# Mutating a minibinder against an FMN-binding protein

Target, an FMN-binding protein from an Acidobacteriota bacterium: MLFWLLMLNGNRDFYSHDEAMLNLFPQHTQKTLVWGHWDQVPVTLKRQLEADPELRDARLEGEFEVYAVSKEHQFLGWTVLTEEFGKHQPMTIMVAIRPDYSVSGALLVTFRENRGYGIKHPKFQKQFNDKTTNDPIEVGIDIVHVSGSTISSRAMALGVRKALRVVAELNHAGYP

Starting binder, a 64-residue minibinder: MESFEEFFGKFGLLLEQFSPEDVEEMRQRLKKLYEEKGLNRNESKAEFYNLIEEFKKRQERRRR

The two are predicted to dock like this:
Amino acid sequence: MLFWLLMLNGNRDFYSHDEAMLNLFPQHTQKTLVWGHWDQVPVTLKRQLEADPELRDARLEGEFEVYAVSKEHQFLGWTVLTEEFGKHQPMTIMVAIRPDYSVSGALLVTFRENRGYGIKHPKFQKQFNDKTTNDPIEVGIDIVHVSGSTISSRAMALGVRKALRVVAELNHAGYP
Amino acid sequence: MESFEEFFGKFGLLLEQFSPEDVEEMRQRLKKLYEEKGLNRNESKAEFYNLIEEFKKRQERRRR
Repeated sequence: MLFWLLMLNGNRDFYSHDEAMLNLFPQHTQKTLVWGHWDQVPVTLKRQLEADPELRDARLEGEFEVYAVSKEHQFLGWTVLTEEFGKHQPMTIMVAIRPDYSVSGALLVTFRENRGYGIKHPKFQKQFNDKTTNDPIEVGIDIVHVSGSTISSRAMALGVRKALRVVAELNHAGYP
Repeated sequence: MESFEEFFGKFGLLLEQFSPEDVEEMRQRLKKLYEEKGLNRNESKAEFYNLIEEFKKRQERRRR
């Protein structure tokens, strides 16, 4: 049954996880899995994410991967692959974060609804570039939604805010 | 410039998955590289994550 749903439900798989990572870090030669699912995340971090008003309604289940990414002995940053709900189904995004804790890119990886996938357009996704936890990253403030895709636009923005907080907490004492 | 102990201490969440013995081995190996090769902060992070990958593989072998 689950296999049938994956084959027939009309998901838009824009990238495999490896393809998304290569798109975001084209020169990487090494990656290290930090967390491969939410069960590996310390309870203290999960509680902090749940308590954060900027992450209200953030999804803390479903697909989740955090990789540290390098080219040989040069650290390039992290990727966070995570889900957020659109209107009725979760979407999967990948967020690349530089060593200085700024977003270097954000990609829609999988979209599971019939409408709202206009957020795939590079013009929308580029709005997340260079954002940090000091930015609102919120539709109607510093993010312009895609017409007809307001819910999906908000979901992607929420996913980016979550990704930044997850990475910030990996280095929680003395953030650079 | 932060001390090695301040730098290494920032990874506490990641290190919780490992035994105290493995954490101490990682600490000593990274400290040696940090002091002897004069690694900058970026290089030190790359080496730290390489050690994490190595020790995760050790844990997997122990579980088999």

Every structure and binding effect described here is computed, and none is measured.

## 1. E47D

Q: Is the binder's E47D mutant predicted to bind the target more tightly than the starting design does?

A: No, less tightly. E47, on the binder's third helix, hydrogen-bonds to H73 in a target loop. Aspartate keeps the charge but is one carbon shorter, and the mutant cannot be placed on the target with confidence. Aspartate's poorer fit in helices may contribute. The starting design remains the best so far.

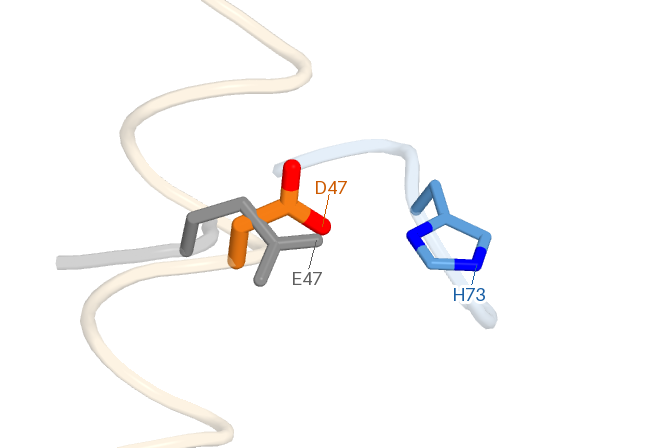
E47D near target H73, with the old side chain in gray, the new one in orange and the target's residues in blue. In every panel, a dashed line is a polar contact in that particular model; some don't hold up in repeat predictions, and the text doesn't count them.

## 2. E47L

Q: True or false: the E47L mutant is expected to outperform the best design so far in binding the target.

A: False, the two are predicted to roughly tie. Leucine gives up the hydrogen bond to target H73 and finds no lasting contact in its place. That bond therefore seems dispensable, and its loss alone is unlikely to explain E47D. Leucine and glutamate both suit a helix better than aspartate does, which could account for both results. E47 stays.

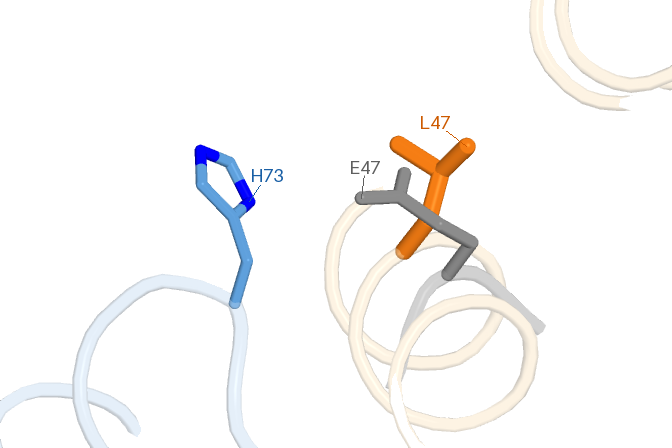
E47L beside target H73.

## 3. K56E

Q: Choose one label for the predicted effect of K56E: beneficial, detrimental, or neutral.

A: Detrimental. K56, on binder helix 3, hydrogen-bonds to the backbone of L33 and V34 in a target strand. With glutamate, no reliable binding arrangement emerges. Lysine can donate hydrogen bonds to backbone carbonyls and a carboxylate cannot, so this site probably wants a donor. The mutation is dropped.

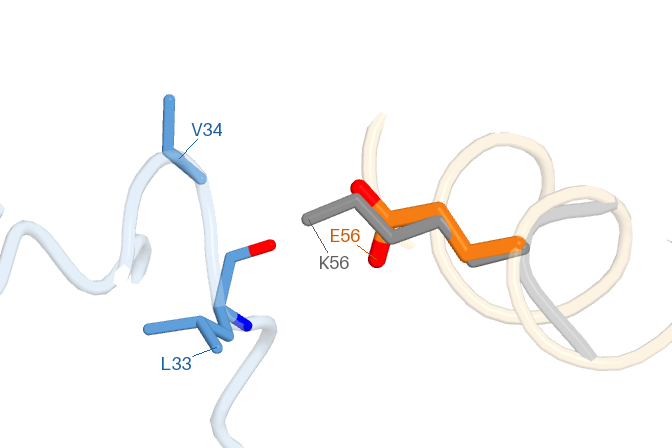
K56E with target L33 and V34, the mutant overlaid on the earlier design's pose.

## 4. L14K

Q: If we make L14K, do we lose predicted affinity?

A: Yes, it falls. L14, on the binder's first helix, rests against target V34, one hydrophobic side chain against another. The lysine mutant has no well-defined position on the target, plausibly because a charge is costly to bury against valine. L14 is retained.

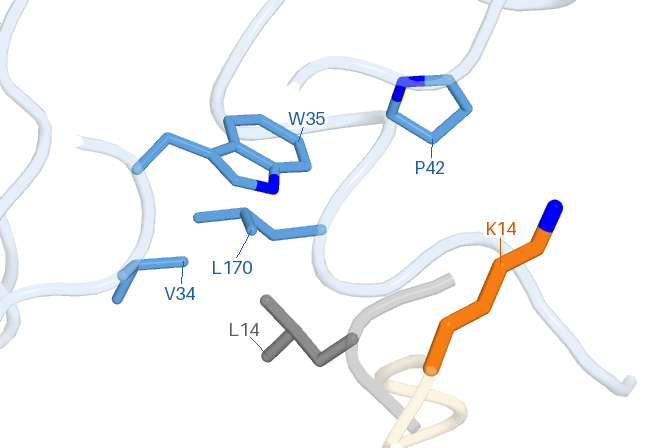
L14K among target V34, W35, P42 and L170.

## 5. L13H + N42Q

Q: In which direction does the computed affinity move with L13H + N42Q?

A: Downward. L13, on binder helix 1, lies against target P42. N42, on helix 3, touches target Q74 and F75 and hydrogen-bonds to the F75 backbone. The double mutant's placement is uncertain. Histidine may be too polar for the proline contact, or glutamine too long for the backbone bond, but the two effects cannot be separated. Neither mutation is kept.

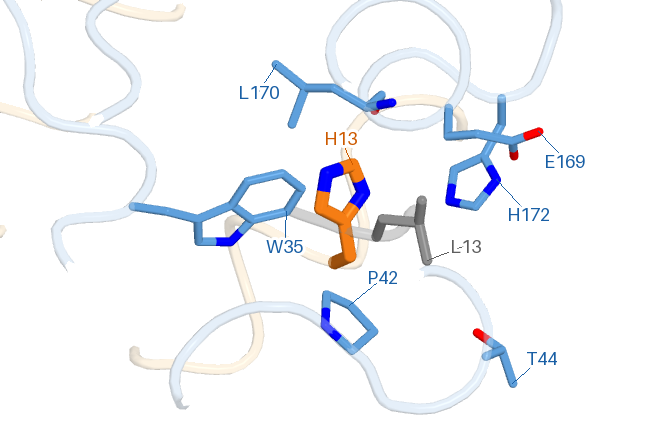
L13H with target W35, P42, T44, E169, L170 and H172.

## 6. Y49R

Q: I only have budget for mutants predicted to improve binding. Does Y49R qualify?

A: It doesn't; predicted binding goes down. Y49, on binder helix 3, nestles among target T32, A68 and F75. It hydrogen-bonds to target W78 and also makes a backbone hydrogen bond with T32. Arginine yields no trustworthy model of the complex, probably because a flexible, charged chain cannot replace a flat ring in this largely nonpolar spot. Y49 stays.

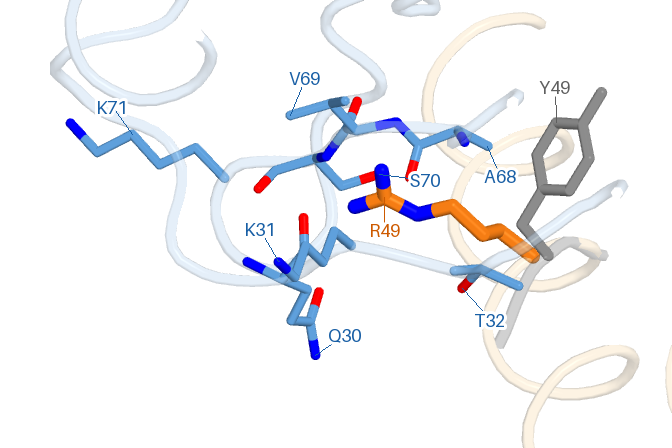
Y49R, overlaid on the earlier design's pose, near target Q30, K31, T32, A68 and S70.

## 7. E53Q

Q: Does the E53Q mutant bind more tightly in the model than the best design so far?

A: No, about as tightly. E53, on binder helix 3, only grazes target T32 and L33. Glutamine has a similar shape without the charge, and it settles against T32. The closer contact brings no evident gain, suggesting that the charge matters little here. The mutation is not adopted.

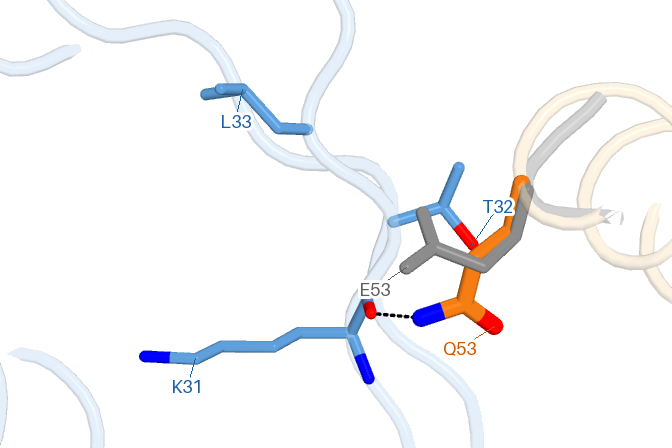
E53Q alongside target K31, T32 and L33.

## 8. A46Y

Q: True or false: the A46Y mutant is predicted to outperform the best design so far.

A: False, the two come out about level. A46, on binder helix 3, touches target H73 and F75. Tyrosine keeps H73 but trades F75 for S70. Elsewhere, binder N50 and E53 gain hydrogen bonds to target Q30 and T32, respectively. Binder E47 loses its bond to H73, Y49 its backbone bond with T32, and I52 its contact with T32. The large ring seems to be accommodated by a rearrangement whose gains and losses cancel, and alanine stays for now.

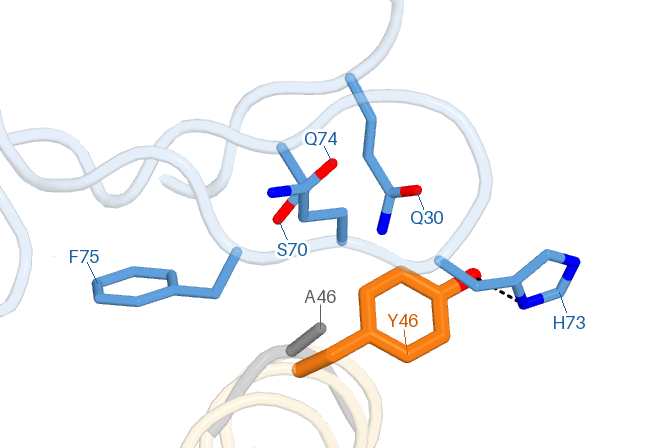
A46Y with target Q30, S70, H73, Q74 and F75.

## 9. K45P

Q: Is K45P predicted to be beneficial, detrimental, or neutral?

A: Detrimental. Binder K45 leans on target F75 and hydrogen-bonds to target Y101. With proline, the binder finds no convincing seat. Proline lacks both lysine's reach and a backbone NH, so it may distort helix 3, which carries most of the interface. The mutation is discarded.

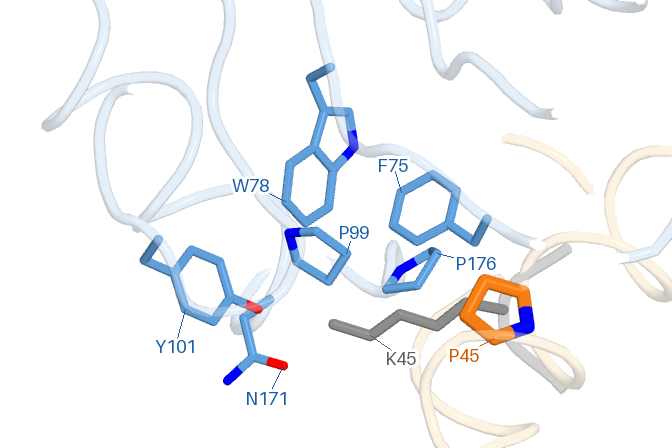
K45P near target F75, W78, P99, Y101, N171 and P176.

## 10. Y49K + E53D

Q: If we make Y49K + E53D, do we expect to lose affinity?

A: Yes, predicted affinity falls. The pair removes the binder ring that meets target T32, A68, F75 and W78, and shortens a side chain that merely brushes T32 and L33. The resulting complex is poorly defined. Y49R makes the lost ring the likelier cause, although E53D is not tested alone. Both mutations are dropped.

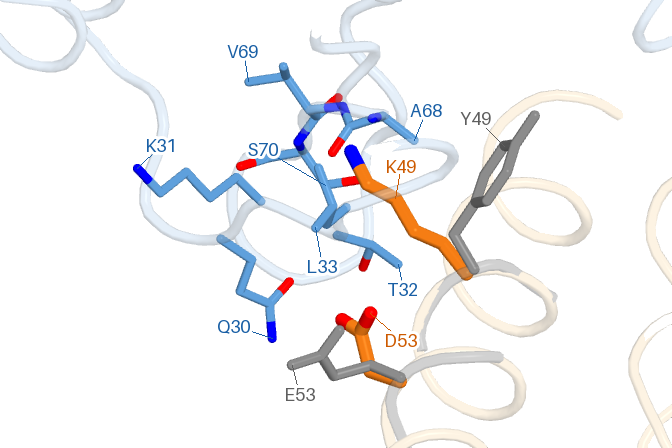
Y49K + E53D, overlaid on the earlier design's pose, with target Q30, K31, T32, L33 and A68.

## 11. A46V

Q: Which way does the predicted affinity move with A46V?

A: Upward. Valine keeps alanine's contacts with target H73 and F75 and adds Q74. Binder Y49 now reaches target V34, and binder E53 hydrogen-bonds to T32. The same three interactions of binder E47, Y49 and I52 disappear as with A46Y. Unlike tyrosine, valine adds bulk while staying against F75, which may explain the gain. This mutant becomes the best design so far.

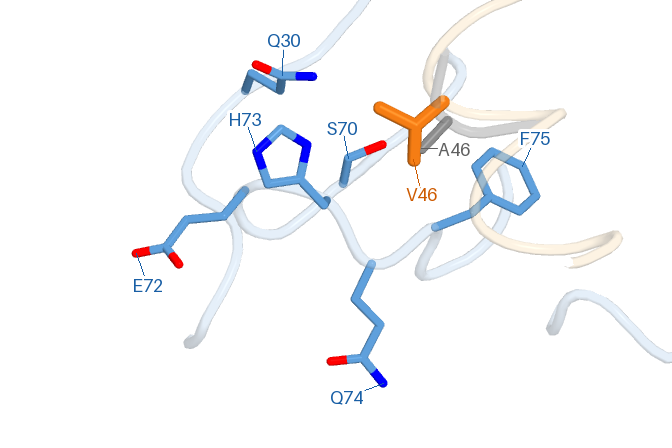
A46V with target Q30, S70, E72, H73, Q74 and F75.

## 12. I52E

Q: My budget covers only mutants with better predicted binding. Does I52E qualify?

A: It doesn't; predicted binding drops sharply. I52, on binder helix 3, now makes only glancing contact with target T32, yet glutamate leaves the binder without a credible docked position. So light a contact does not explain so large a loss. The charge may be poorly solvated near the target strand, or isoleucine may support the binder's own fold. I52 is kept.

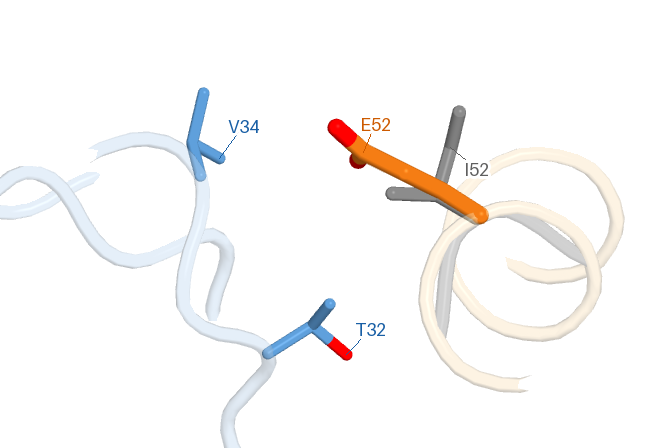
I52E near target T32 and V34, overlaid on the earlier design's pose.

## 13. K45M

Q: Is the K45M mutant expected to bind more tightly than the best design so far?

A: Yes, more tightly. In the A46V background, binder K45 touches target F75 but no longer has its hydrogen bond to Y101. Methionine contacts both F75 and W78. Binder I52 also returns to target T32, while Y49 leaves target V34. A long, uncharged side chain probably suits these two aromatic rings better than lysine does and, unlike proline, favors a helix. K45M joins A46V in the best design so far.

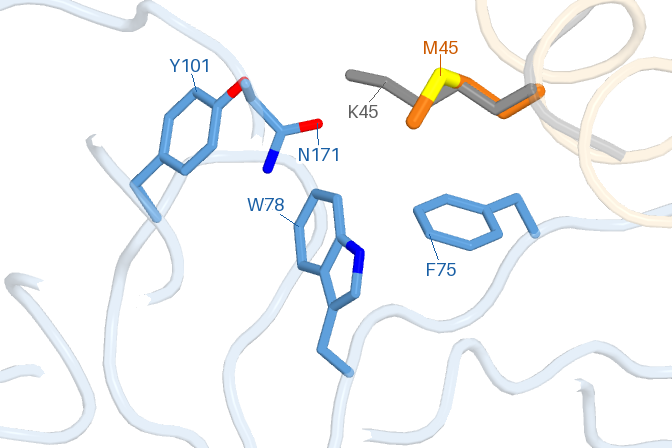
K45M beside target F75, W78, Y101 and N171.

## 14. N50D + K56Q

Q: True or false: the N50D + K56Q mutant would outperform the best design so far in predicted binding.

A: True, it is predicted to outperform it. At position 50 of binder helix 3, aspartate preserves asparagine's hydrogen bond to target Q30. At 56, glutamine preserves lysine's bond to the target L33 backbone but loses its contact with V34. Glutamine can still donate a hydrogen bond, unlike the glutamate of K56E. The contacts do not explain the gain, and neither mutation can be credited alone. Both are carried forward.

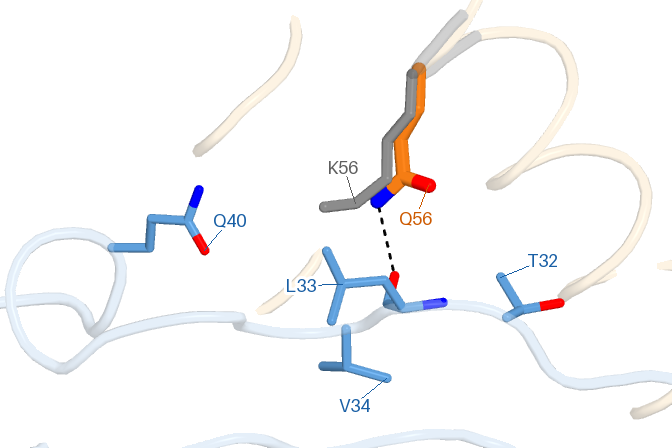
K56Q with target T32, L33, V34 and Q40.

## 15. L14F + E53Y

Q: Choose one label for the computed effect of L14F + E53Y: beneficial, detrimental, or neutral.

A: Detrimental. Phenylalanine touches target V34 and L170, as binder L14 does, and tyrosine skims target K31 and T32, as E53 does. Binder R41 gains a hydrogen bond to target Y101, and Y49 recovers its V34 contact and its backbone bond with T32. Binder E16 loses contact with target P42. These changes do not clearly account for the decline, and either new ring could be responsible. Neither is kept.

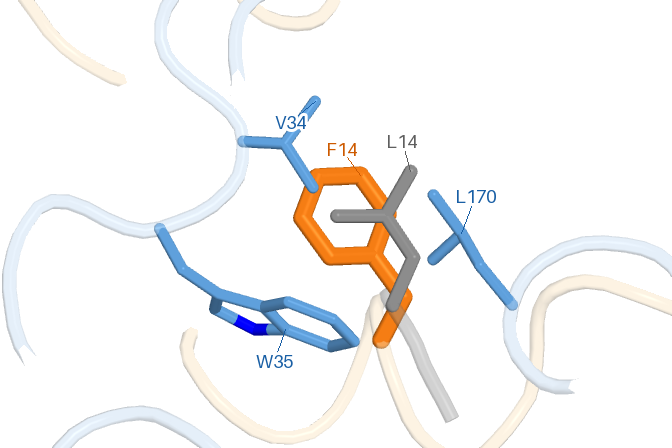
L14F with target V34, W35 and L170.

## 16. G12Y

Q: If we make G12Y, does the model say we lose affinity?

A: Yes, predicted affinity falls steeply. G12, on binder helix 1, sits just within reach of target A173, near the target's C-terminus. With tyrosine, no dependable complex is obtained. Glycine has no side chain, so a large ring here may crowd the target or disturb the binder's own helices. G12 stays.

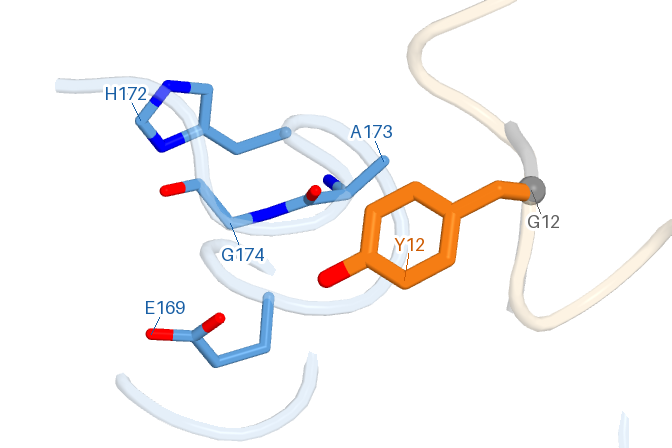
G12Y, overlaid on the earlier design's pose, near target E169, H172, A173 and G174.

## 17. Y49N

Q: In which direction is affinity expected to move with Y49N?

A: Far downward. Binder Y49 still sits against target T32, A68 and F75 and hydrogen-bonds to W78. The asparagine mutant cannot be positioned reliably. Asparagine is neutral, so added charge cannot be the common problem at this position. The loss of tyrosine's ring and hydroxyl better fits the arginine, lysine and asparagine results together. Y49 is retained.

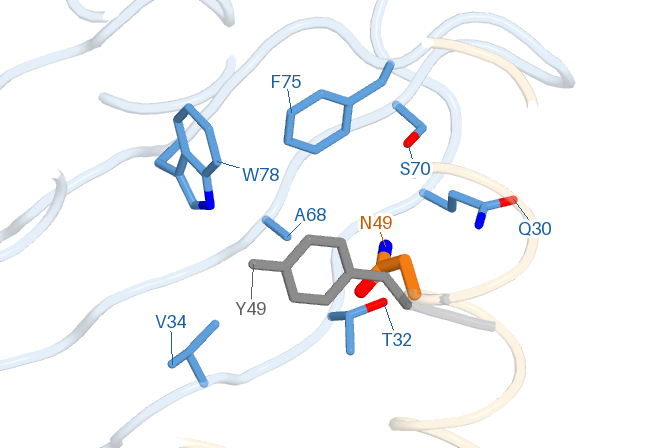
Y49N, overlaid on the earlier design's pose, among target T32, V34, A68, F75 and W78.

## 18. S44L

Q: I can only afford mutants expected to improve binding. Does S44L qualify?

A: It qualifies; predicted binding goes up. Neither serine nor leucine at this position on binder helix 3 makes a persistent target contact, and binder L14 even loses its contact with target V34. The contacts thus leave the gain unexplained. Leucine favors helices more than serine does and may steady the segment bearing binder M45, V46 and Y49. S44L is added to the best design so far.

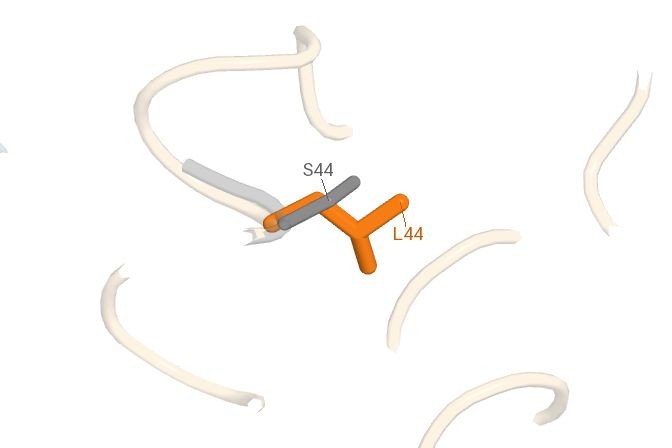
S44L, with no target residue close enough to be drawn.

## 19. D50R

Q: Is the D50R mutant computed to bind more tightly than the best design so far?

A: No, about as tightly. Binder D50 hydrogen-bonds to target Q30, whereas the longer arginine bonds to the backbone of E72 in a target loop. Binder K10 and L14 lose their contacts with target H172 and L170, respectively. Tolerance of a charge reversal suggests that position 50 can use different polar partners. D50 stays.

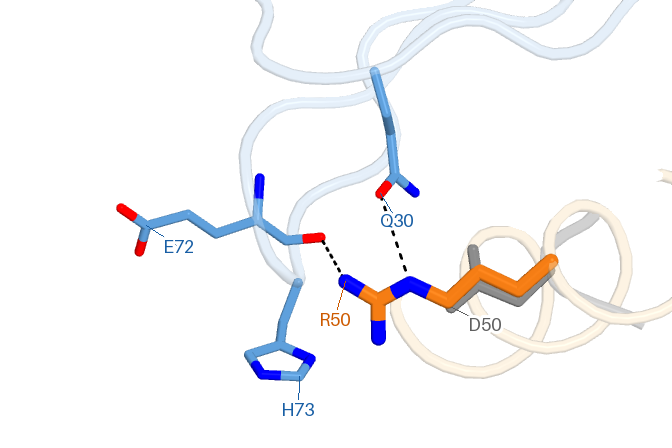
D50R with target Q30, E72 and H73.

## The final design

The best design overall is the one from mutant 18, carrying S44L + K45M + A46V + N50D + K56Q. It is predicted to bind far better than the starting design, with a confidently modelled interface.

Final binder: MESFEEFFGKFGLLLEQFSPEDVEEMRQRLKKLYEEKGLNRNELMVEFYDLIEEFQKRQERRRR

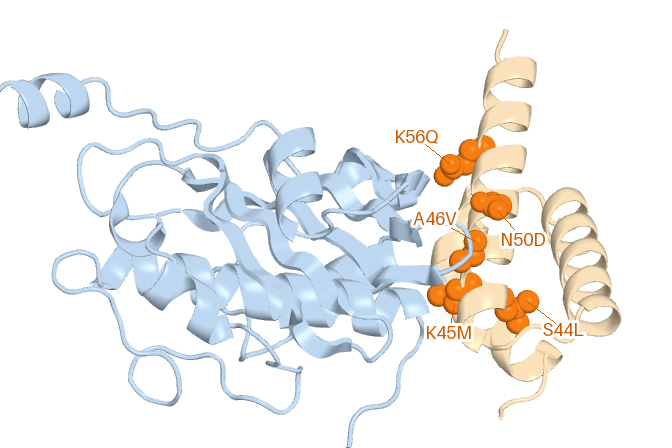
The whole final complex, with the target in pale blue, the binder in pale orange and the side chains that differ from the start as orange spheres.

## What this target wants from a binder

The predictions favor a binder whose third helix covers the target's strands around F75. Tyrosine at binder position 49 appears central, meeting target T32, A68 and F75 and hydrogen-bonding to W78. Beside it, the models favor methionine at 45, against target F75 and W78, and compact valine at 46, against H73, Q74 and F75. Isoleucine at 52 is worth keeping next to target T32, as is helix-friendly leucine at 44, although it makes no lasting contact.

Polar side chains complete this face. Binder N42 bonds to the target F75 backbone, D50 to Q30, and Q56 to the L33 backbone, where a hydrogen-bond donor seems preferred. Positions 47, 50 and 53 each tolerate a substitution with little predicted change.

Helix 1 supplies a second, largely nonpolar patch. Binder L13 meets target P42 and E169, L14 meets L170, and K10, F11 and E16 touch target H172, N171 and P42, respectively.

The predictions argue against replacing binder Y49 with a charged or small polar residue, and against a large ring at 12, lysine at 14, proline at 45, aspartate at 47, and glutamate at 52 or 56. They also disfavor L13H + N42Q and L14F + E53Y, though only as pairs.